# Side-chain replacements in a nanobody directed at a Tim44-like domain

The target is a bacterial Tim44-like domain-containing protein.

Target sequence: MRRDLDAYRHLLGDQLAREYEQHFAEMRQKGQINKLESIAVRAIEIIAAGSDGREDFVTLLLTANLLDYTVDDKSGELISGSMTTPVKFAEEWTWARSVGTQNWRLEGIKEA

Starting nanobody, numbered sequentially along the chain: EVQLVESGGGLVQAGGSLRLSCVASGISISNAILAWYRQPPGNERDWVATIINDLTIYADSVKGRFTVSRDNAKNTLYLQMNSLEPEDTATYYCWDLVAQIWGQGTLVTVSS

The predicted pose of the binder on its target:
Amino acid sequence: MRRDLDAYRHLLGDQLAREYEQHFAEMRQKGQINKLESIAVRAIEIIAAGSDGREDFVTLLLTANLLDYTVDDKSGELISGSMTTPVKFAEEWTWARSVGTQNWRLEGIKEA
Amino acid sequence: EVQLVESGGGLVQAGGSLRLSCVASGISISNAILAWYRQPPGNERDWVATIINDLTIYADSVKGRFTVSRDNAKNTLYLQMNSLEPEDTATYYCWDLVAQIWGQGTLVTVSS
Repeated sequence: MRRDLDAYRHLLGDQLAREYEQHFAEMRQKGQINKLESIAVRAIEIIAAGSDGREDFVTLLLTANLLDYTVDDKSGELISGSMTTPVKFAEEWTWARSVGTQNWRLEGIKEA
Repeated sequence: EVQLVESGGGLVQAGGSLRLSCVASGISISNAILAWYRQPPGNERDWVATIINDLTIYADSVKGRFTVSRDNAKNTLYLQMNSLEPEDTATYYCWDLVAQIWGQGTLVTVSS
């Protein structure tokens, strides 16, 4: 199953969507596309932060309501989920930077 | 030591606009992870928006009406609030993730 990155592009911008795609590139399944739509972000909370002397990192919990459904990529037919009933969505985003620098990069995404 | 000072709050009629400022000292606002929160009277503090690098993420209730921006020369984060509604009445706070520092807040009152 391949996740459609349009949802992440609208939420995160193109640069971060590419990092997300790389992270999930190996989650392929035959002929199916997972879609996230109508994203309503409810909160972004810090759940961890630290430094090991080389890198600073922070982990954010993003919670949202959204439509989460899967379609056949050939026919567009609904396979699972709902196009009309929102579900709760939560992910942990870990951002990192080298100590002494200002630029944060998205290091990882984990389902909560 | 990091300080954040909010300003620009006041009384405004519904449908109006207001721009809040958060002036930082002790940290460069460039590439910082910063957020706006608000606390309506008698309620808990709610997340409004977060900025990480050039990424801005908004709560659904303010998306399309509020815009976050930075002025690096003035070391200032802005919150532009348009199409204000009475439900936007709150004390607005700036928050720095790395320093874990809140500002003192600035009161916004939206009258009908």

All structures and binding effects described here are computed predictions, not measurements.

1. Per the model, the binder replacements N53S, T56P and Q100K probably lower affinity sharply from that of the starting design, and no reliable pose emerges. In CDR2, N53 lies against target W104 and hydrogen-bonds to its backbone, whereas T56 only grazes target L11, and Q100 in CDR3 has no steady partner. Serine may be too short to make that bond, though proline could also distort the loop. The starting design remains the current lead.

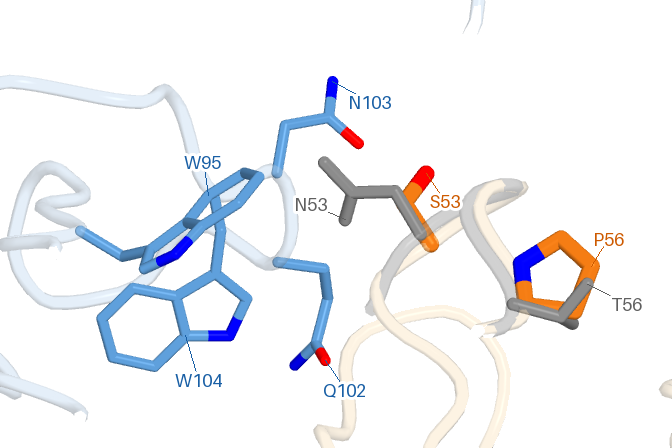
N53S and T56P, overlaid on the earlier pose near target Q102, N103 and W104, with old side chains gray, new ones orange and target residues blue. Only one of the repeated predictions is pictured each time, with dashes for its possible hydrogen bonds; a bond that most other predictions lack is treated as absent in the text.

2. Our calculations indicate that I29D with V98L favors complex formation. In CDR1, I29 makes no steady contact, but D29 forms a salt bridge with target R97. In CDR3, the longer L98 keeps the valine's contact with target W104 and also reaches target V58. Binder N31 gains a hydrogen bond to the backbone of target Q102. Charge pairing and fuller hydrophobic packing may both contribute, and this variant becomes the current lead.

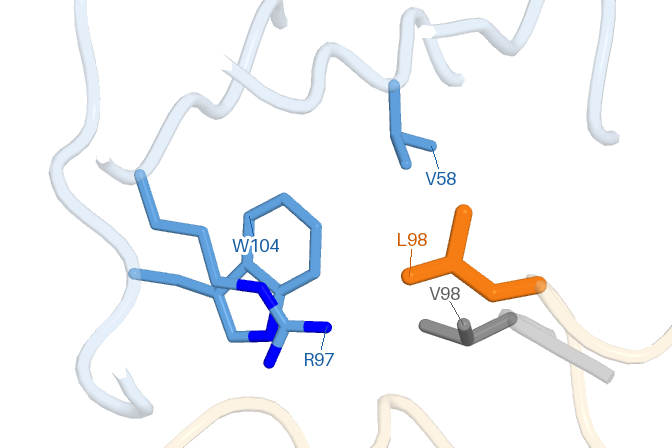
V98L beside target V58, R97 and W104.

3. With L55I and L97A on the binder, predicted binding rises above the current lead. In CDR2, I55 stays on target L12 and exchanges target W95 for L16. In CDR3, L97 covers target I46, V58 and L60, while A97 retains only V58. Elsewhere, binder I33 meets target W95 and binder Q100 meets target I46, although binder I52 leaves target W104. Less bulk may let neighboring residues settle closer. Both replacements are carried forward.

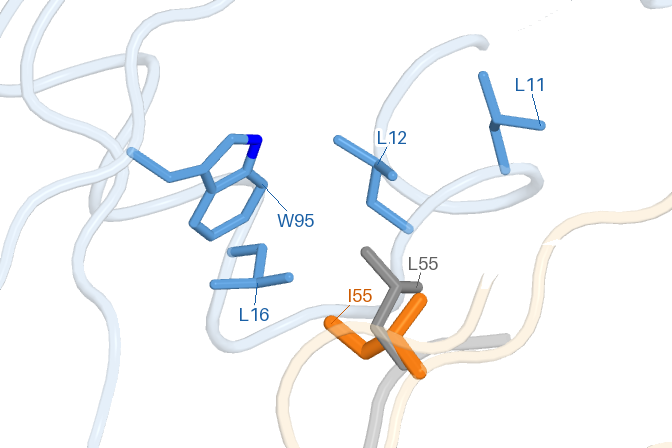
L55I among target L11, L12, L16 and W95.

4. Per the model, Y58Q together with L98V probably causes a large drop in affinity. Binder position 58, in CDR2, merely brushes target V41 with either side chain. Binder L98, however, rests on target G50, D56, V58 and W104 in the current lead, and valine keeps only W104. Binder I33, I55 and A97 also lose their contacts with target W95, L12 and V58, respectively. The shortened side chain at 98 is the likelier cause, and the current lead stands.

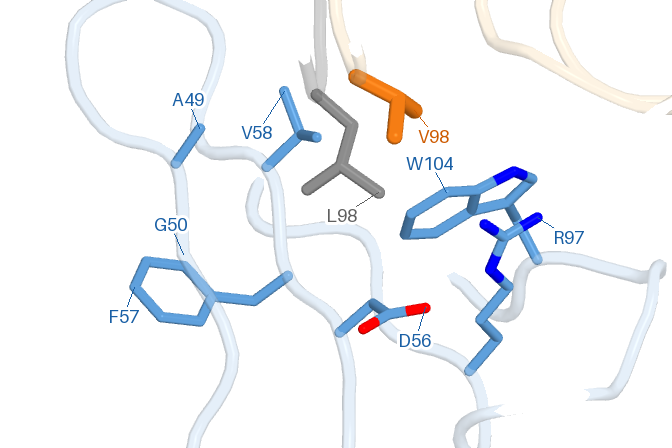
L98V with target G50, D56, V58 and W104.

5. Our calculations indicate that N31S, N53G and L98V strongly disfavor complex formation, leaving no dependable pose. Binder N31, in CDR1, packs against target Q102 and hydrogen-bonds to its backbone, while its own backbone bonds to target W104. Serine shortens that side chain, glycine removes the N53 amide altogether, and valine again reduces the reach of position 98. Any of these could be responsible, and none is kept.

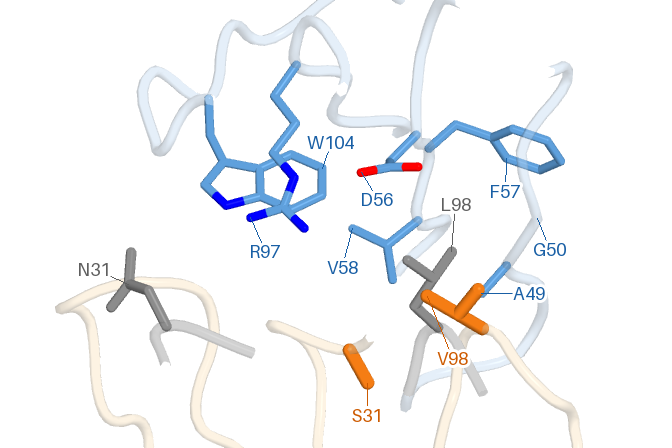
L98V and N31S, with target G50, D56, V58 and W104.

6. With D29N and T50S on the binder, predicted binding falls far below the current lead, and the complex cannot be placed with confidence. Asparagine resembles aspartate in shape but lacks the charge for a salt bridge with target R97. T50, in CDR2, has only marginal contact with target I44. The lost charge may matter, but the starting design holds a pose without it, so the contacts explain this result only partly. Both replacements are discarded.

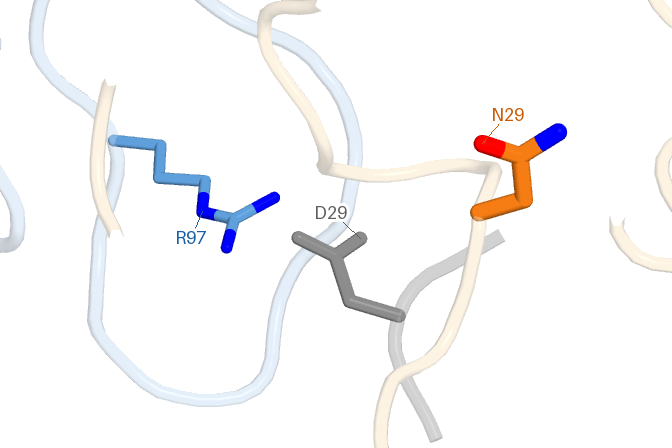
D29N, overlaid on the earlier pose beside target R97.

7. Per the model, A32G, I55A and T56I probably boost affinity. Binder A55 keeps target L12 but gives up L16, and I56 just brushes target L11. In CDR1, G32 lies at the edge of target R97 and W104, and nearby binder S30 gains a backbone hydrogen bond to target R97. Glycine may free the loop to make this bond, although the trial does not separate the replacements. The variant becomes the current lead.

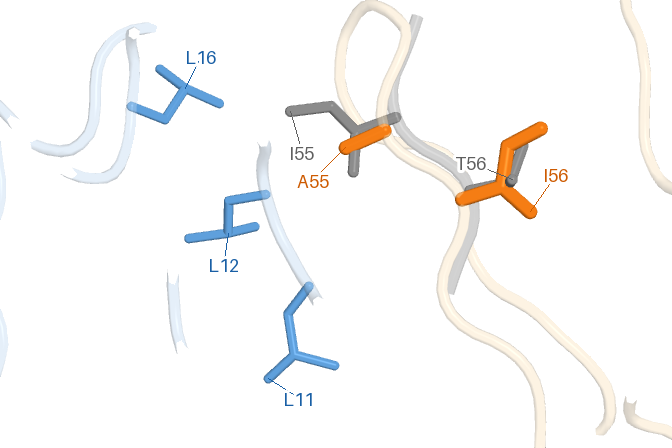
I55A and T56I near target L11, L12 and L16.

8. Our calculations indicate that I57F with Y58G disfavors complex formation. Binder I57, in CDR2, sits in a hydrophobic patch formed by target L11, V41, I44 and W93. Phenylalanine keeps only I44 and W93, which suggests that a flat ring fits less well than a branched aliphatic group. G58 grazes target V41 as the tyrosine does, though it may also loosen the binder's backbone. The current lead is unchanged.

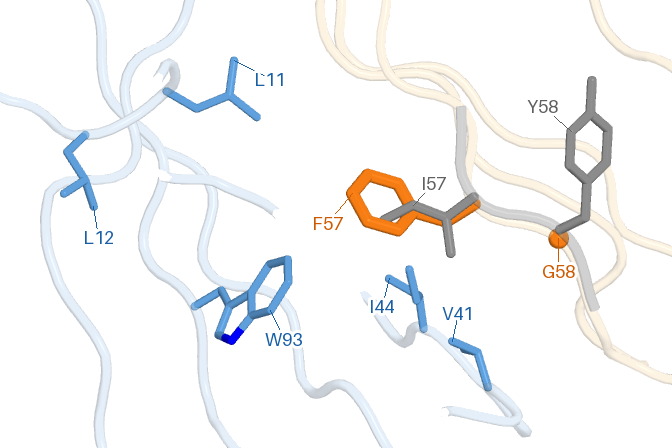
I57F and Y58G with target L11, V41, I44 and W93.

9. With S30G, G32T and T50D on the binder, predicted binding is much weaker than for the current lead, and no credible pose is found. Glycine removes the S30 hydroxyl, a likely partner in the hydrogen bond to target Q102. Threonine adds a branched side chain at 32, close to target R97 and W104, and D50 brings a charge near the nonpolar target I44. Crowding or an unpaired charge could account for the loss. None is adopted.

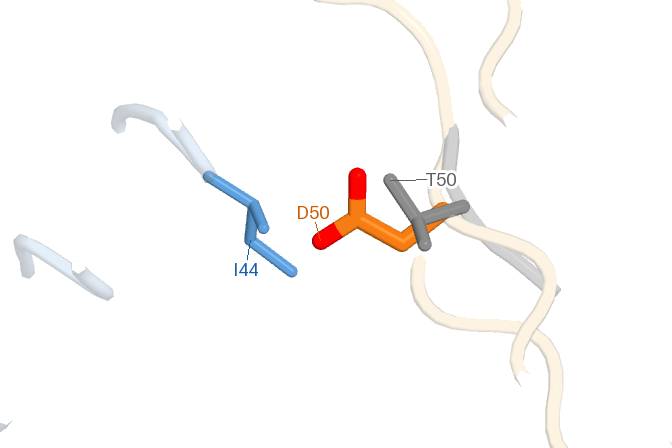
T50D, overlaid on the earlier pose next to target I44.

10. Per the model, N31Q, T50K and I57V probably reduce affinity severely, with the binder's placement left uncertain. Glutamine extends the amide at 31, perhaps beyond the position that suits the backbone of target Q102. Lysine puts a long, charged side chain near target I44, and valine offers less surface to the hydrophobic patch around binder position 57. Their shares cannot be separated, and the current lead is retained.

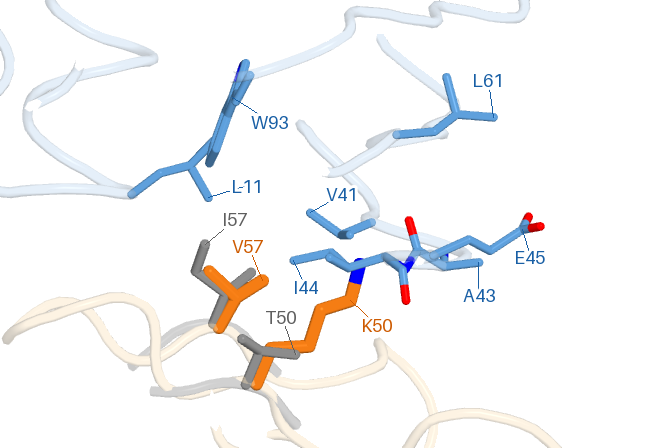
I57V and T50K, overlaid on the earlier pose near target L11, V41, I44 and W93.

11. Our calculations indicate that I57L, A97D and L98N heavily disfavor complex formation, and they yield no trustworthy pose. In the current lead, binder A97 contacts target I46 and V58, and binder L98 contacts target G50, D56 and V58. Polar groups are costly to bury without partners, which plausibly counts against both CDR3 replacements. Leucine at 57 remains hydrophobic but moves the branch point. The variant is set aside.

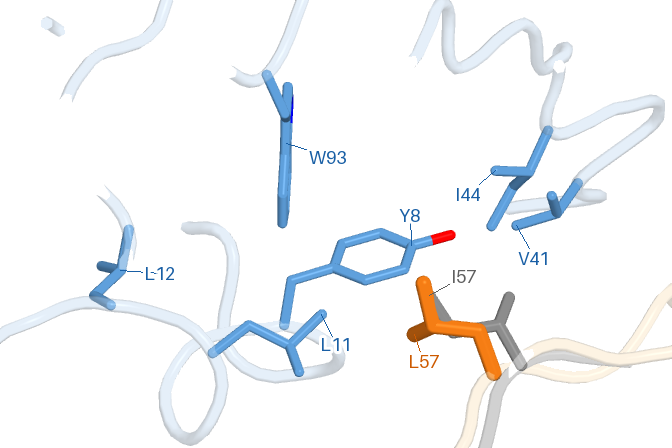
I57L among target L11, V41, I44 and W93.

12. With S30R and Y58N on the binder, predicted binding is about level with the current lead. R30 preserves the backbone hydrogen bond to target R97, which needs no particular side chain, and packs against target Q102 where serine forms a hydrogen bond. N58 is as peripheral to target V41 as the tyrosine. Unless opposing effects cancel, both positions appear to allow some variation. The current lead stays.

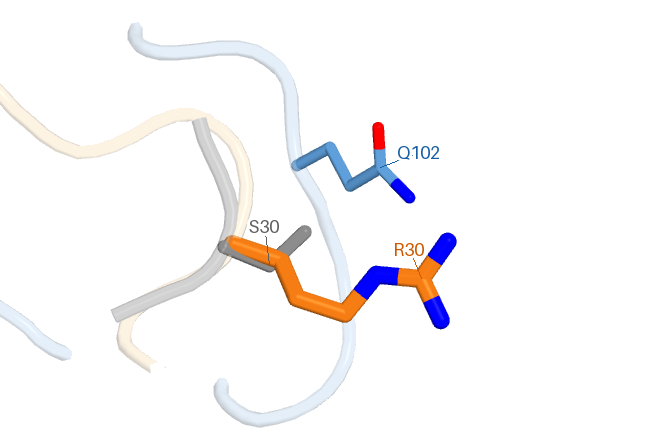
S30R beside target Q102.

13. Per the model, N53L with I57L probably lowers affinity greatly, and no convincing pose remains. In the current lead, binder N53 hydrogen-bonds to target N103 as well as to the backbone of target W104. Leucine is similar in size but can make neither bond with its side chain. The second leucine may also fit the patch at target V41 and I44 less closely than isoleucine. Neither is carried forward.

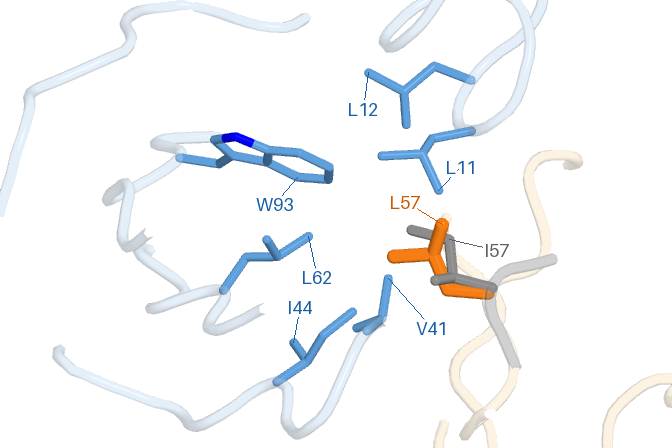
I57L, overlaid on the earlier pose with target L11, V41, I44 and W93.

14. Our calculations indicate that N53V with Y58F strongly disfavors complex formation, giving no well-defined pose. Y58F removes only a hydroxyl from a binder residue that scarcely meets the target, at a position that accepts asparagine in trial 12. The more likely cause is therefore V53, which has no polar group to offer target N103 or the backbone of target W104. The current lead holds.

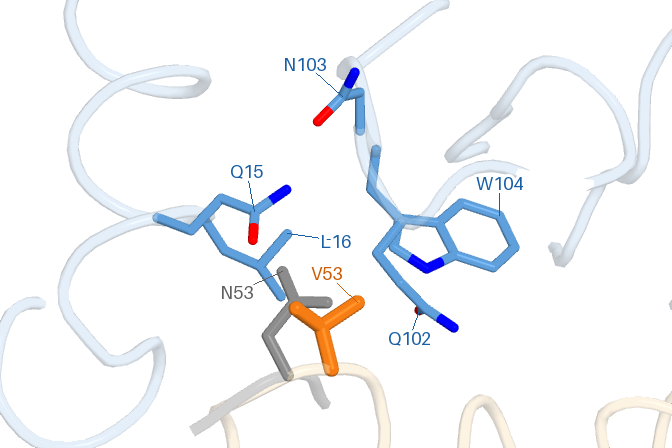
N53V near target Q102, N103 and W104.

15. With N31H, N53S and I57N on the binder, predicted binding drops far beneath the current lead, and the docking geometry is unresolved. Histidine and serine can both form hydrogen bonds, but their shapes may not reproduce those of the asparagines along target Q102, N103 and W104. N57 meanwhile introduces an amide into a hydrophobic patch. With all these sites disturbed together, no single cause stands out, and nothing is kept.

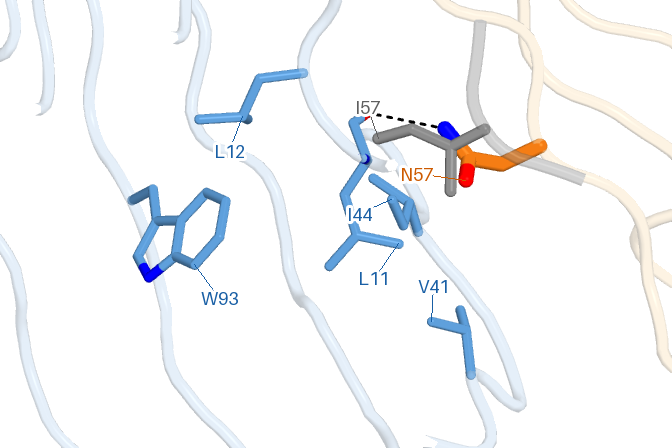
I57N with target L11, V41, I44 and W93.

16. Per the model, I52V with I57M probably lowers affinity. In CDR2, V52 keeps the isoleucine's contact with target W95 and adds target W104. M57, in contrast, retains target I44 but loses L11, V41 and W93. Binder A55 also leaves target L12, and framework D60 loses its backbone-to-backbone hydrogen bond with target V41. Unbranched methionine may seat this side of the binder less firmly. The current lead is preserved.

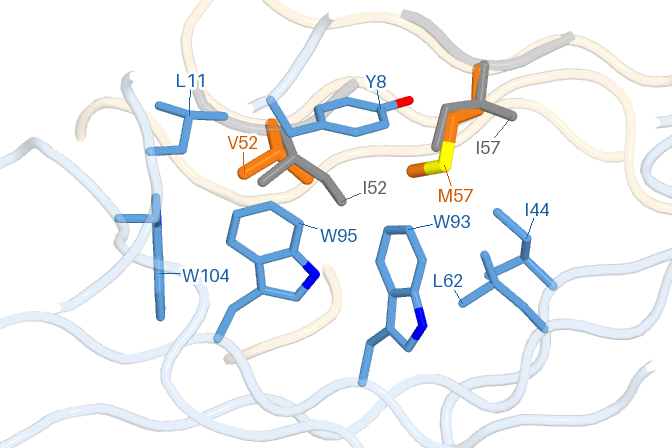
I57M and I52V with target L11, I44, W93, W95 and W104.

17. Our calculations indicate that S30I with T50P weighs heavily against complex formation, and no pose is predicted with confidence. Isoleucine cannot replace the serine's hydrogen bond to target Q102, but the result with arginine in trial 12 suggests that this bond is dispensable. Proline at 50, near target I44, removes a backbone NH and may distort the base of CDR2. The contacts alone do not settle the cause, and the variant is dropped.

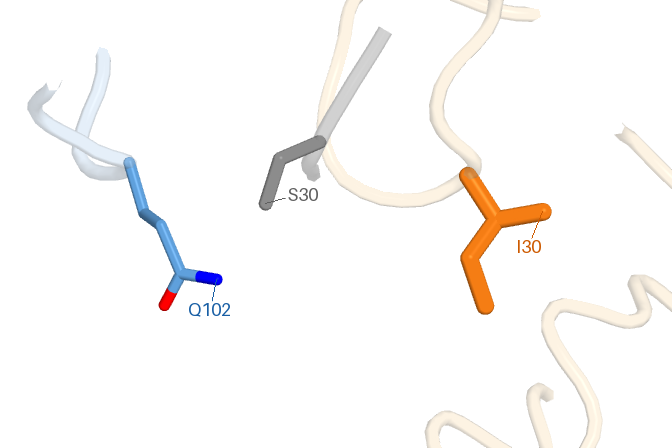
S30I, overlaid on the earlier pose beside target Q102.

18. With I52L, A55S and I57T on the binder, predicted binding is far poorer than for the current lead, with no secure pose. Leucine reshapes the side chain facing target W95, and serine adds a hydroxyl beside target L12. Threonine keeps the branching of I57 but is smaller and polar. Together they probably make CDR2 a poorer match for this hydrophobic surface. None is retained.

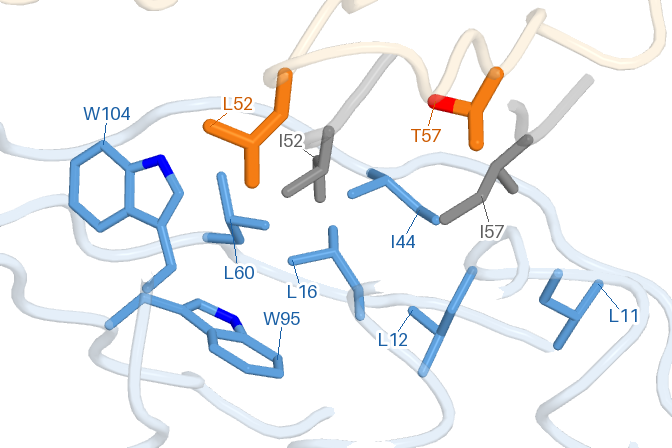
I57T and I52L with target L11, I44, W95 and W104.

The best design overall is that of trial 7, which carries I29D, A32G, L55A, T56I, L97A and V98L. It has a confidently modelled interface and is predicted to bind far better than the starting design.

Final sequence: EVQLVESGGGLVQAGGSLRLSCVASGISDSNGILAWYRQPPGNERDWVATIINDAIIYADSVKGRFTVSRDNAKNTLYLQMNSLEPEDTATYYCWDALAQIWGQGTLVTVSS

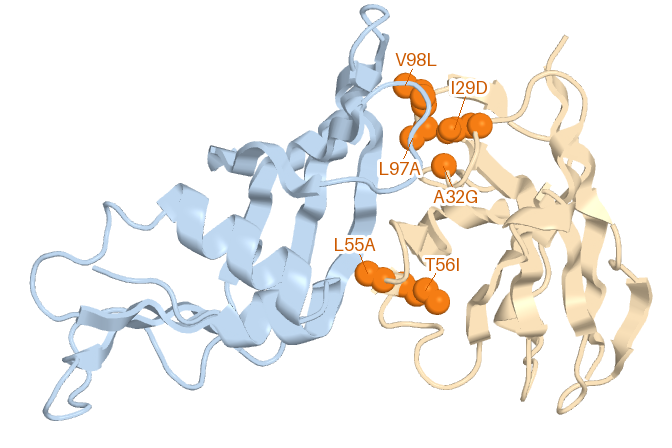
The final complex, with the target pale blue, the binder pale orange and the side chains that differ from the start as orange spheres.

The predictions favor a binder that pairs polar contacts at target R97 and the Q102–W104 loop with closely fitted hydrophobic packing elsewhere. On the polar side, they favor aspartate at binder 29 for the salt bridge, asparagines at 31 and 53 for hydrogen bonds to the loop, and glycine at 32. On the hydrophobic side, they favor isoleucine at binder 57 against target L11, V41, I44 and W93, and leucine at 98 against target G50, D56 and V58. Binder I33 and I52 cover target W95, and alanine suffices at binder 55 and 97.

The modelled interface also rests on positions that no trial replaces. Binder W47 lies along target V41 to I44, binder Y37 and D60 hydrogen-bond to the backbone of that strand, and binder W95 packs against target I46. Binder Q100 adds a hydrogen bond to the backbone of target A49.

Binder positions 30 and 58 appear to offer some latitude. The predictions argue against replacing N31, N53 or I57, shortening L98, removing the charge at 29, or putting polar groups on the hydrophobic patches. Every variant that alters binder T50 also fares badly, despite its slight contact with the target. Because all the replacements occur in combination, these preferences for individual positions remain inferences.